# A helical minibinder against a Confluentibacter gamma-glutamylcyclotransferase family protein

The starting design was an 83-residue helical minibinder that rested its first and third helices against the target, a gamma-glutamylcyclotransferase family protein from Confluentibacter. All structures and binding effects described here were computed, and none was measured.

Target sequence: MGFLFVYGTLMHTANNGVSRFLRAHSEFVGDAYIYGRLYDLGDYPGAVPSGDASERVYGHVFKVMDADAVFKVLDDYEGIGDGDPHVYAYVRRSVTAYLGDGTEVSTWFYAYHFPTDALRLIPSGRYLNT

Starting design: GPLTLEDMERVLKSHRRKSREALKKARGENRRRLAEILALIDEAQRLVEAAKGAGEREIAAVREIVFAIIVKVNDVLRRVREQ

The two are predicted to dock like this:
């Protein structure tokens, strides 16, 4: 069992095969944010944790049932393969998410792992799929 | 630390394999997208091979190209999984 923070195409409002799979195997906990920076990678976003409290990425927290099976599907969706995780663009790691009522939840999330120097920052911290 | 040429070879091989498998299942536009990224992976593999024995400036330039290609490949593979 585990908690997952999502900030892009897996959010509760998304309607694709993988987002529907996530919702079928989890309980929506609520809106949340993490301390982080959100970047535009083209068709998909990437978030990086930040120690700066003024930087937030907004998203959703799910309580995941049957976590091992679900994370296997989600890891594949995020392009994570076998071997050393540092060679992949995303890595699944822990982060504290803050719910609307101030509750702190330790969650997993998919952090973008490659350099961000050339990427466009999304200052609002909110992914708007256009 | 920064990806080595060996790291780049491994990640490109992994993504090439996944892209070829995805092509078997892909429909419509996703087939064209997969053909495009397979060509990019082939080019990246040639660049990595050519950079063996090169200086750090050349290796760093290839690394940036590989990063961009991996991100693009991930985007296309996500689209196939979403279909």

On one side of the interface, the binder's Leu3, Asp7, Val11 and His15 lay along target His86, Val87 and Tyr88. Helix 3 set Phe67, Ile70 and Val71 against a hydrophobic patch formed by target Tyr112, Phe114 and Pro115. Farther along that helix, the charged residues Asp75, Arg78, Arg79, Arg81 and Glu82 faced a more polar surface that included target Asp43, Tyr44, Asp76, Tyr77 and Glu78.

Each step mutated the current lead, meaning the best design up to that point, and was judged against it.

## The middle of helix 3

Step 1, N74H, greatly reduced predicted binding. The binder's Asn74 had only grazed target Glu78, Gly79, Ala89 and Tyr90, yet the histidine variant could not be placed reliably on the target. A residue that makes little contact may still have little room, and the ring was perhaps too large for this spot.

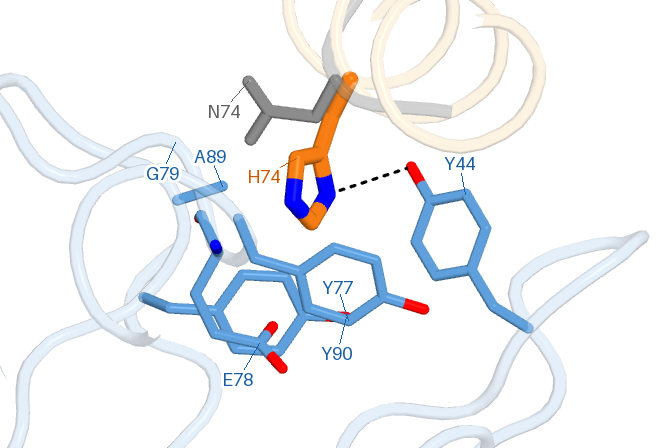
N74H is shown with the old side chain in gray, the new one in orange, and target residues including Glu78, Gly79, Ala89 and Tyr90 in blue. The close-ups each come from a single predicted structure, whose polar contacts are dashed; the text counts only contacts that most of the models share.

In step 2, R78V was predicted to be strongly deleterious. The binder's Arg78 had lain against target Tyr44, Tyr77 and Tyr90, with a hydrogen bond to Tyr90 and a salt bridge to Glu78. Arginine suits such a site because its long stem can cover aromatic rings while its charged tip pairs with an acid. Valine has neither the reach nor the charge, which may be why no dependable binding mode emerged.

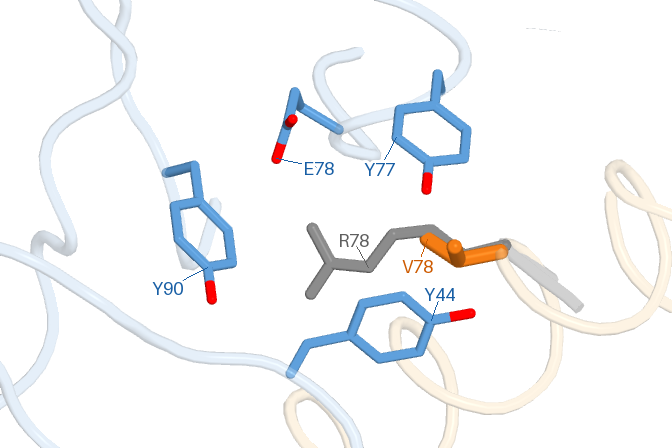
R78V is laid onto the earlier design's pose, beside target Tyr44, Tyr77, Glu78 and Tyr90.

The V71W mutation of step 3 made the design far less likely to bind, by the model. Binder Val71 had touched target Tyr112, whereas the tryptophan variant had no trustworthy placement. The large indole probably did not fit between the helix and the target, and the starting design remained the current lead.

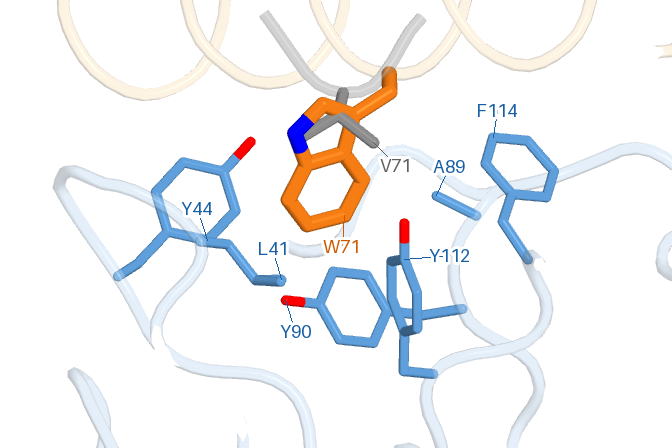
V71W appears among target Leu41, Tyr44, Ala89, Tyr90, Tyr112 and Phe114.

## The N-terminal loop

Step 4 introduced L3M, and predicted binding improved. The binder's Leu3 had rested on target His86 and Val87; methionine kept Val87 and exchanged His86 for Phe114. Its flexible, unbranched side chain plausibly reached the hydrophobic patch more easily, and its sulfur is a good partner for aromatic rings. This variant became the current lead.

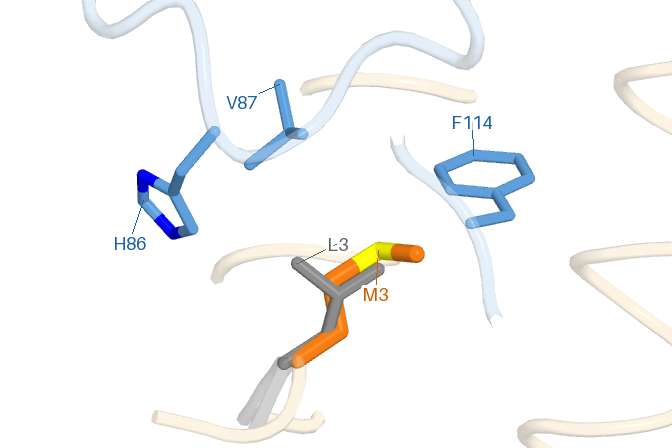
L3M is shown with target His86, Val87 and Phe114.

## Along helix 3 and behind it

Step 5 combined V71F and R78M, with a large negative predicted effect. Binder Val71 had contacted target Tyr112, and binder Arg78 had paired with target Glu78 amid the tyrosines. The double mutant's position on the target was too uncertain to yield new contacts. Added bulk at 71, lost charge at 78, or both could have been responsible.

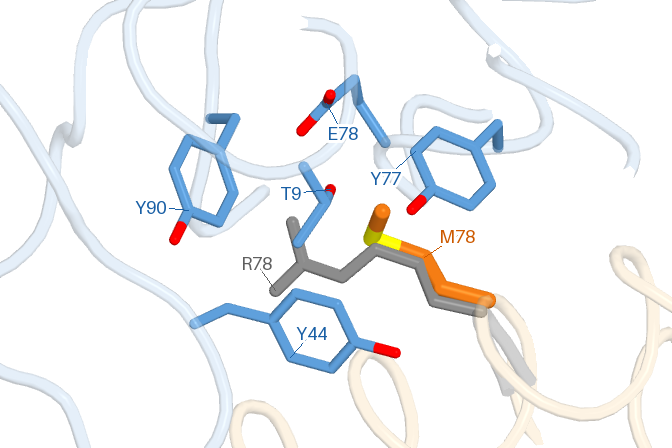
R78M is overlaid on the earlier design's pose, near target Thr9, Tyr44, Tyr77, Glu78 and Tyr90.

With N74I in step 6, predicted binding was sharply reduced. The light contact of binder Asn74 with target Glu78, Gly79, Ala89 and Tyr90 gave way to a complex that could not be modelled with confidence. Since both a ring and a branched hydrophobic group had fared badly, the position seemed to prefer a compact, polar side chain.

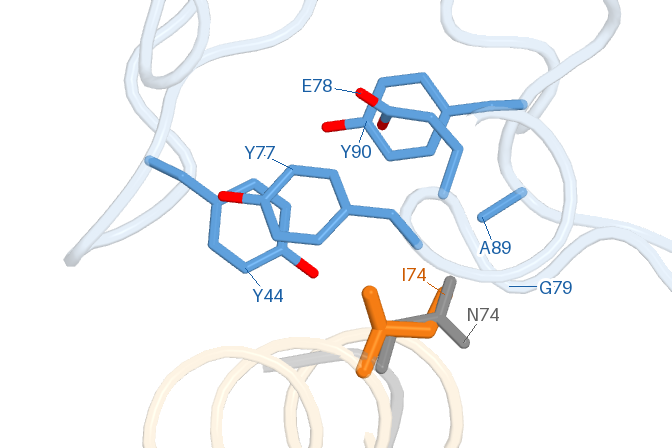
N74I is drawn near target residues including Glu78, Gly79, Ala89 and Tyr90.

Step 7, E82D, was predicted to be deleterious. Binder Glu82 had touched target Asn16, hydrogen-bonded to Tyr44 and Tyr77, and formed a backbone hydrogen bond with Gly17. Aspartate kept only the Asn16 contact. It carries the same charge but is a methylene shorter, so lost reach was the likely cause. Gains elsewhere, such as binder Arg81 touching target Val18, did not compensate.

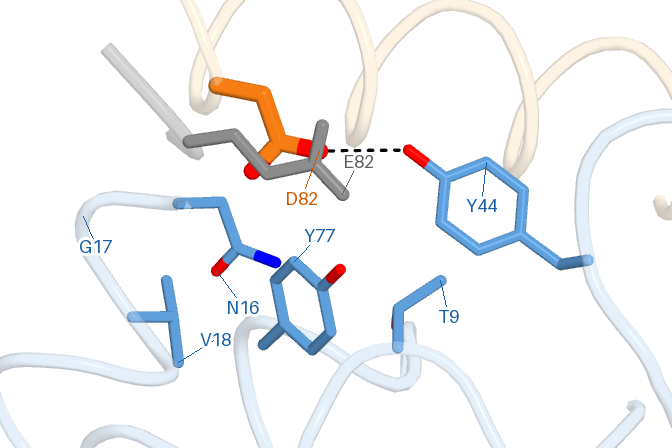
E82D is shown with target residues including Asn16, Gly17, Tyr44 and Tyr77.

The predicted effect of L40A in step 8 was negative. Binder position 40 lay in helix 2, where neither leucine nor alanine made lasting contact with the target. Even so, binder Arg78 lost its packing against target Tyr90, and binder Arg79 and Glu82 lost hydrogen bonds to target Tyr44, although binder Arg81 gained one to the backbone of target Asp76. The leucine may have helped hold helix 3 in position from behind.

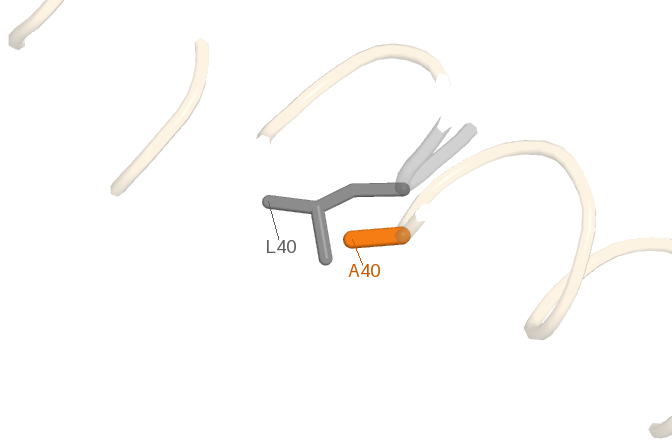
L40A is shown with no target residue close enough to be drawn.

In step 9, F67V was predicted to be beneficial. Binder Phe67 had covered target Phe114 and Pro115, while valine touched only Phe114. Farther along the helix, binder Arg79 gained packing against target Tyr44. The smaller side chain may have let the helix settle differently, but the contacts did not clearly explain the gain. Val67 joined Met3 in the current lead.

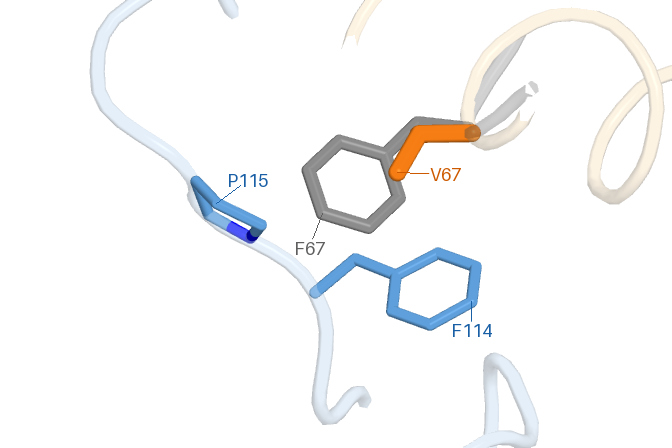
F67V appears beside target Phe114 and Pro115.

Step 10 paired V67F with D75G and improved predicted binding. The restored phenylalanine again covered target Phe114 and Pro115. Binder Asp75 had leaned on target Tyr44 close to the like charge of target Asp43, whereas glycine merely brushed Tyr44. Hydrogen bonds appeared between binder Val71 and target Tyr44, through backbone, and between binder Arg78 and target Thr9. Meanwhile, binder Arg78 lost its packing against target Tyr90, and binder Arg79 let go of target Tyr44.

This design became the current lead. It differed from the step 4 design only by D75G, so that mutation accounted for the advance over step 4, probably by removing repulsion between the two acids. Whether phenylalanine was preferable to valine alongside Gly75 was not tested.

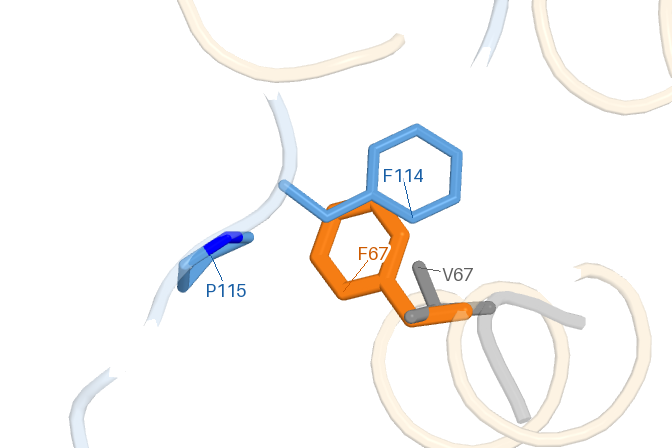
V67F is drawn with target Phe114 and Pro115.

## Helix 1 and the target-facing side of helix 3

Step 11, V11Y, left the design much less likely to bind, by the model. Binder Val11 had sat against target Val87 and Tyr88; tyrosine kept Val87 but met Phe114 in place of Tyr88. Binder Val71 also lost contact with target Tyr112, suggesting that the bulky ring disturbed the seating of the neighboring helix.

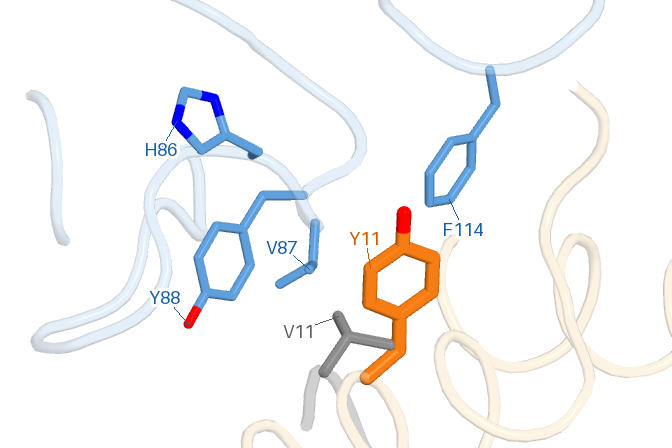
V11Y is shown among target His86, Val87, Tyr88 and Phe114.

E82I, in step 12, reduced predicted binding. Isoleucine still touched target Asn16 and Tyr77 and added Val18, but the glutamate's hydrogen bonds to Tyr77 and the Gly17 backbone were gone. Binder Arg81 also stopped packing against target Tyr77. Hydrophobic contact apparently could not replace the polar interactions at this end of the helix.

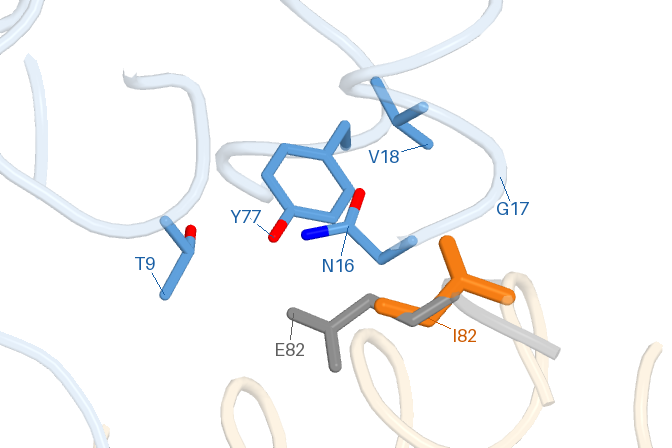
E82I appears with target Thr9, Asn16, Gly17, Val18 and Tyr77.

Step 13 made R78M on its own, and the predicted effect was negative. Methionine lay against target Tyr44, Tyr77 and Glu78, but formed neither the salt bridge to Glu78 nor the hydrogen bond to Thr9. Binder Glu82 also lost its hold on target Gly17 and Tyr77. Methionine seemed to mimic arginine's stem without supplying its tip. That could explain why the penalty was milder than for valine, although the two were tried in different leads.

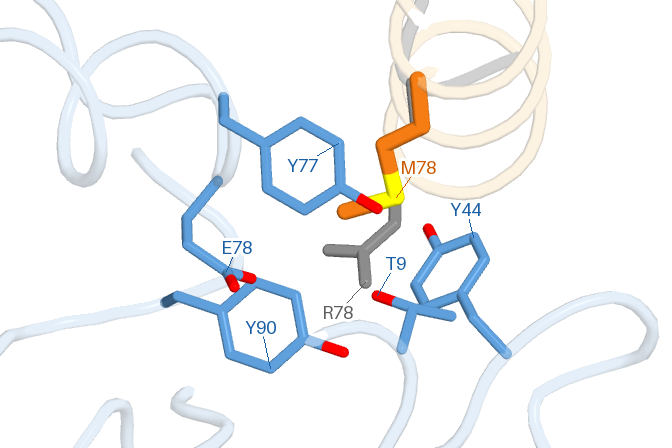
R78M is shown among target Thr9, Tyr44, Tyr77, Glu78 and Tyr90.

After F67Y in step 14, predicted binding was essentially unchanged. Tyrosine covered target Phe114 and Pro115 as phenylalanine had, and its hydroxyl brought no evident benefit. Binder Met3 and Ser14 lost contact with target Phe114 and Tyr88, respectively, at no clear cost. The current lead kept Phe67.

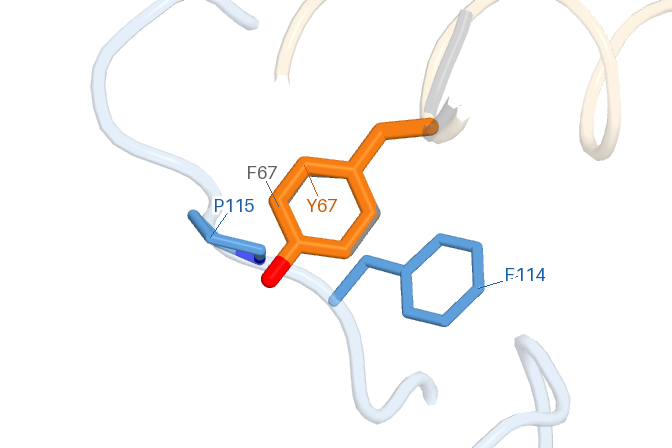
F67Y is drawn beside target Phe114 and Pro115.

Step 15, D7L, made the design more likely to bind, by the model. In the current lead, binder Asp7 had touched target Val87 but no longer made its original hydrogen bond to target His86. Leucine packed against His86 instead, and the contacts around it rearranged. Binder Arg10 gained a salt bridge to target Asp84, while binder Met3 and Val11 reached target Pro115 and Phe114, respectively. Binder Val11, Ser14 and His15 all left target Tyr88.

Partly burying an unpaired charge is costly, so leucine may have removed that cost and allowed helix 1 to sit more favorably. The mutation was carried forward.

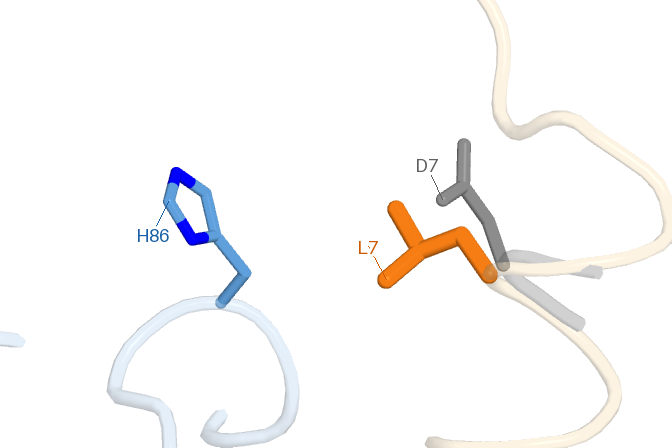
D7L is shown beside target His86, with the old binder laid onto the new pose.

In step 16, R81A was predicted to be deleterious. Binder Arg81 had rested on target Tyr77 and hydrogen-bonded to its backbone. Alanine preserved the packing but not the bond, and binder Arg78 lost its own hydrogen bond to that tyrosine. The long, hydrogen-donating side chain probably helped steady this polar network.

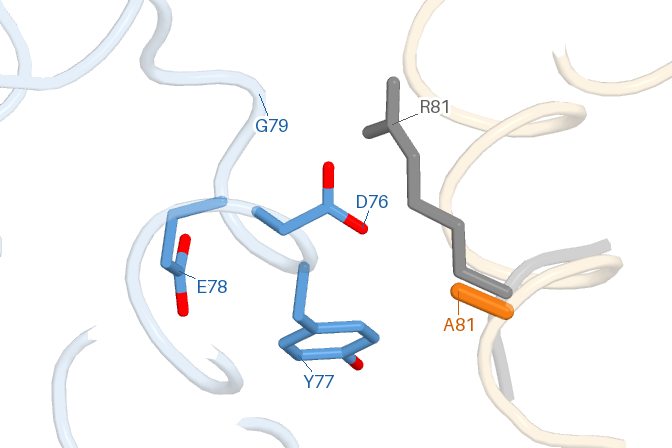
R81A appears with target Asp76, Tyr77, Glu78 and Gly79.

The V11F mutation of step 17 had a strongly negative predicted effect. Phenylalanine touched target Val87 and Phe114, just as valine had, and binder Ser14 lost contact with target Val87. So small a change did not explain so large a penalty. Taken with V11Y, however, it pointed to aromatic bulk, rather than tyrosine's hydroxyl, as the likely problem.

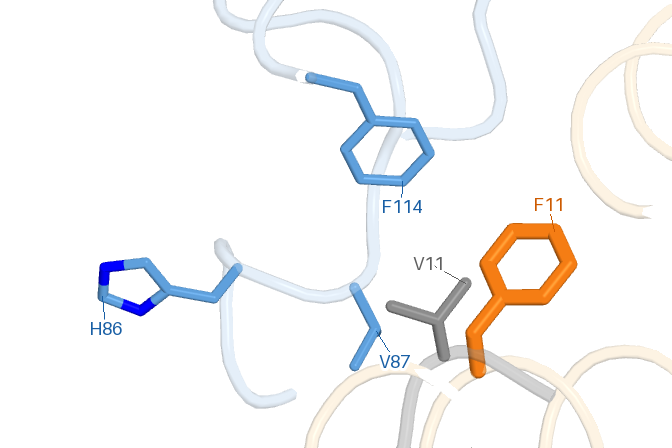
V11F is shown with target His86, Val87 and Phe114.

Step 18 applied E82D to the current lead, and predicted binding was reduced. This time aspartate touched target Asn16, Val18 and Tyr77 and hydrogen-bonded to the backbone of Gly17 and Val18. Binder Lys18 and Arg81 also gained bonds to the backbone of target Gly79 and Asp76, respectively. What was missing was glutamate's hydrogen bond to target Tyr77. Every replacement at binder position 82 had lost it, which suggested that it mattered more than the added contacts.

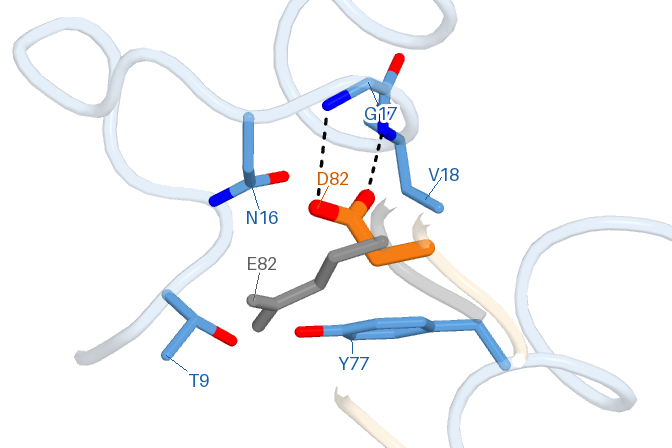
E82D is drawn among target Thr9, Asn16, Gly17, Val18 and Tyr77.

## The interface as a whole

The best design was the one from step 15. It carried L3M, D7L and D75G, and its predicted binding was greatly improved over the start, with a confidently modelled interface.

Final design: GPMTLELMERVLKSHRRKSREALKKARGENRRRLAEILALIDEAQRLVEAAKGAGEREIAAVREIVFAIIVKVNGVLRRVREQ

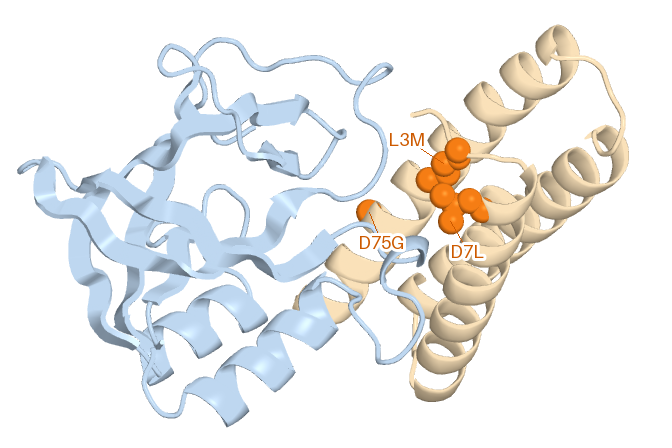
The final complex is shown with the target in pale blue, the binder in pale orange, and the side chains that differ from the start as orange spheres.

On the polar surface around target Tyr44, Tyr77 and Glu78, the predictions favored long, charged binder side chains. Arginine at 78 both packed and formed a salt bridge, arginine at 81 bonded to the target backbone, and glutamate at 82 had the reach to hydrogen-bond to target Tyr77. Near target Asp43, which paired with binder Arg79, glycine was preferred to an acid at binder position 75.

Around target His86, Val87, Phe114 and Pro115, the predictions favored nonpolar binder residues: methionine at 3, leucine at 7 and a small valine at 11, with the unvaried Ile70 alongside. Position 67 was permissive, accepting phenylalanine, tyrosine or valine. The model argued against aromatic bulk at binder positions 11 and 71, larger replacements for Asn74, shorter or uncharged side chains at 78, 81 and 82, and trimming Leu40 behind the interface.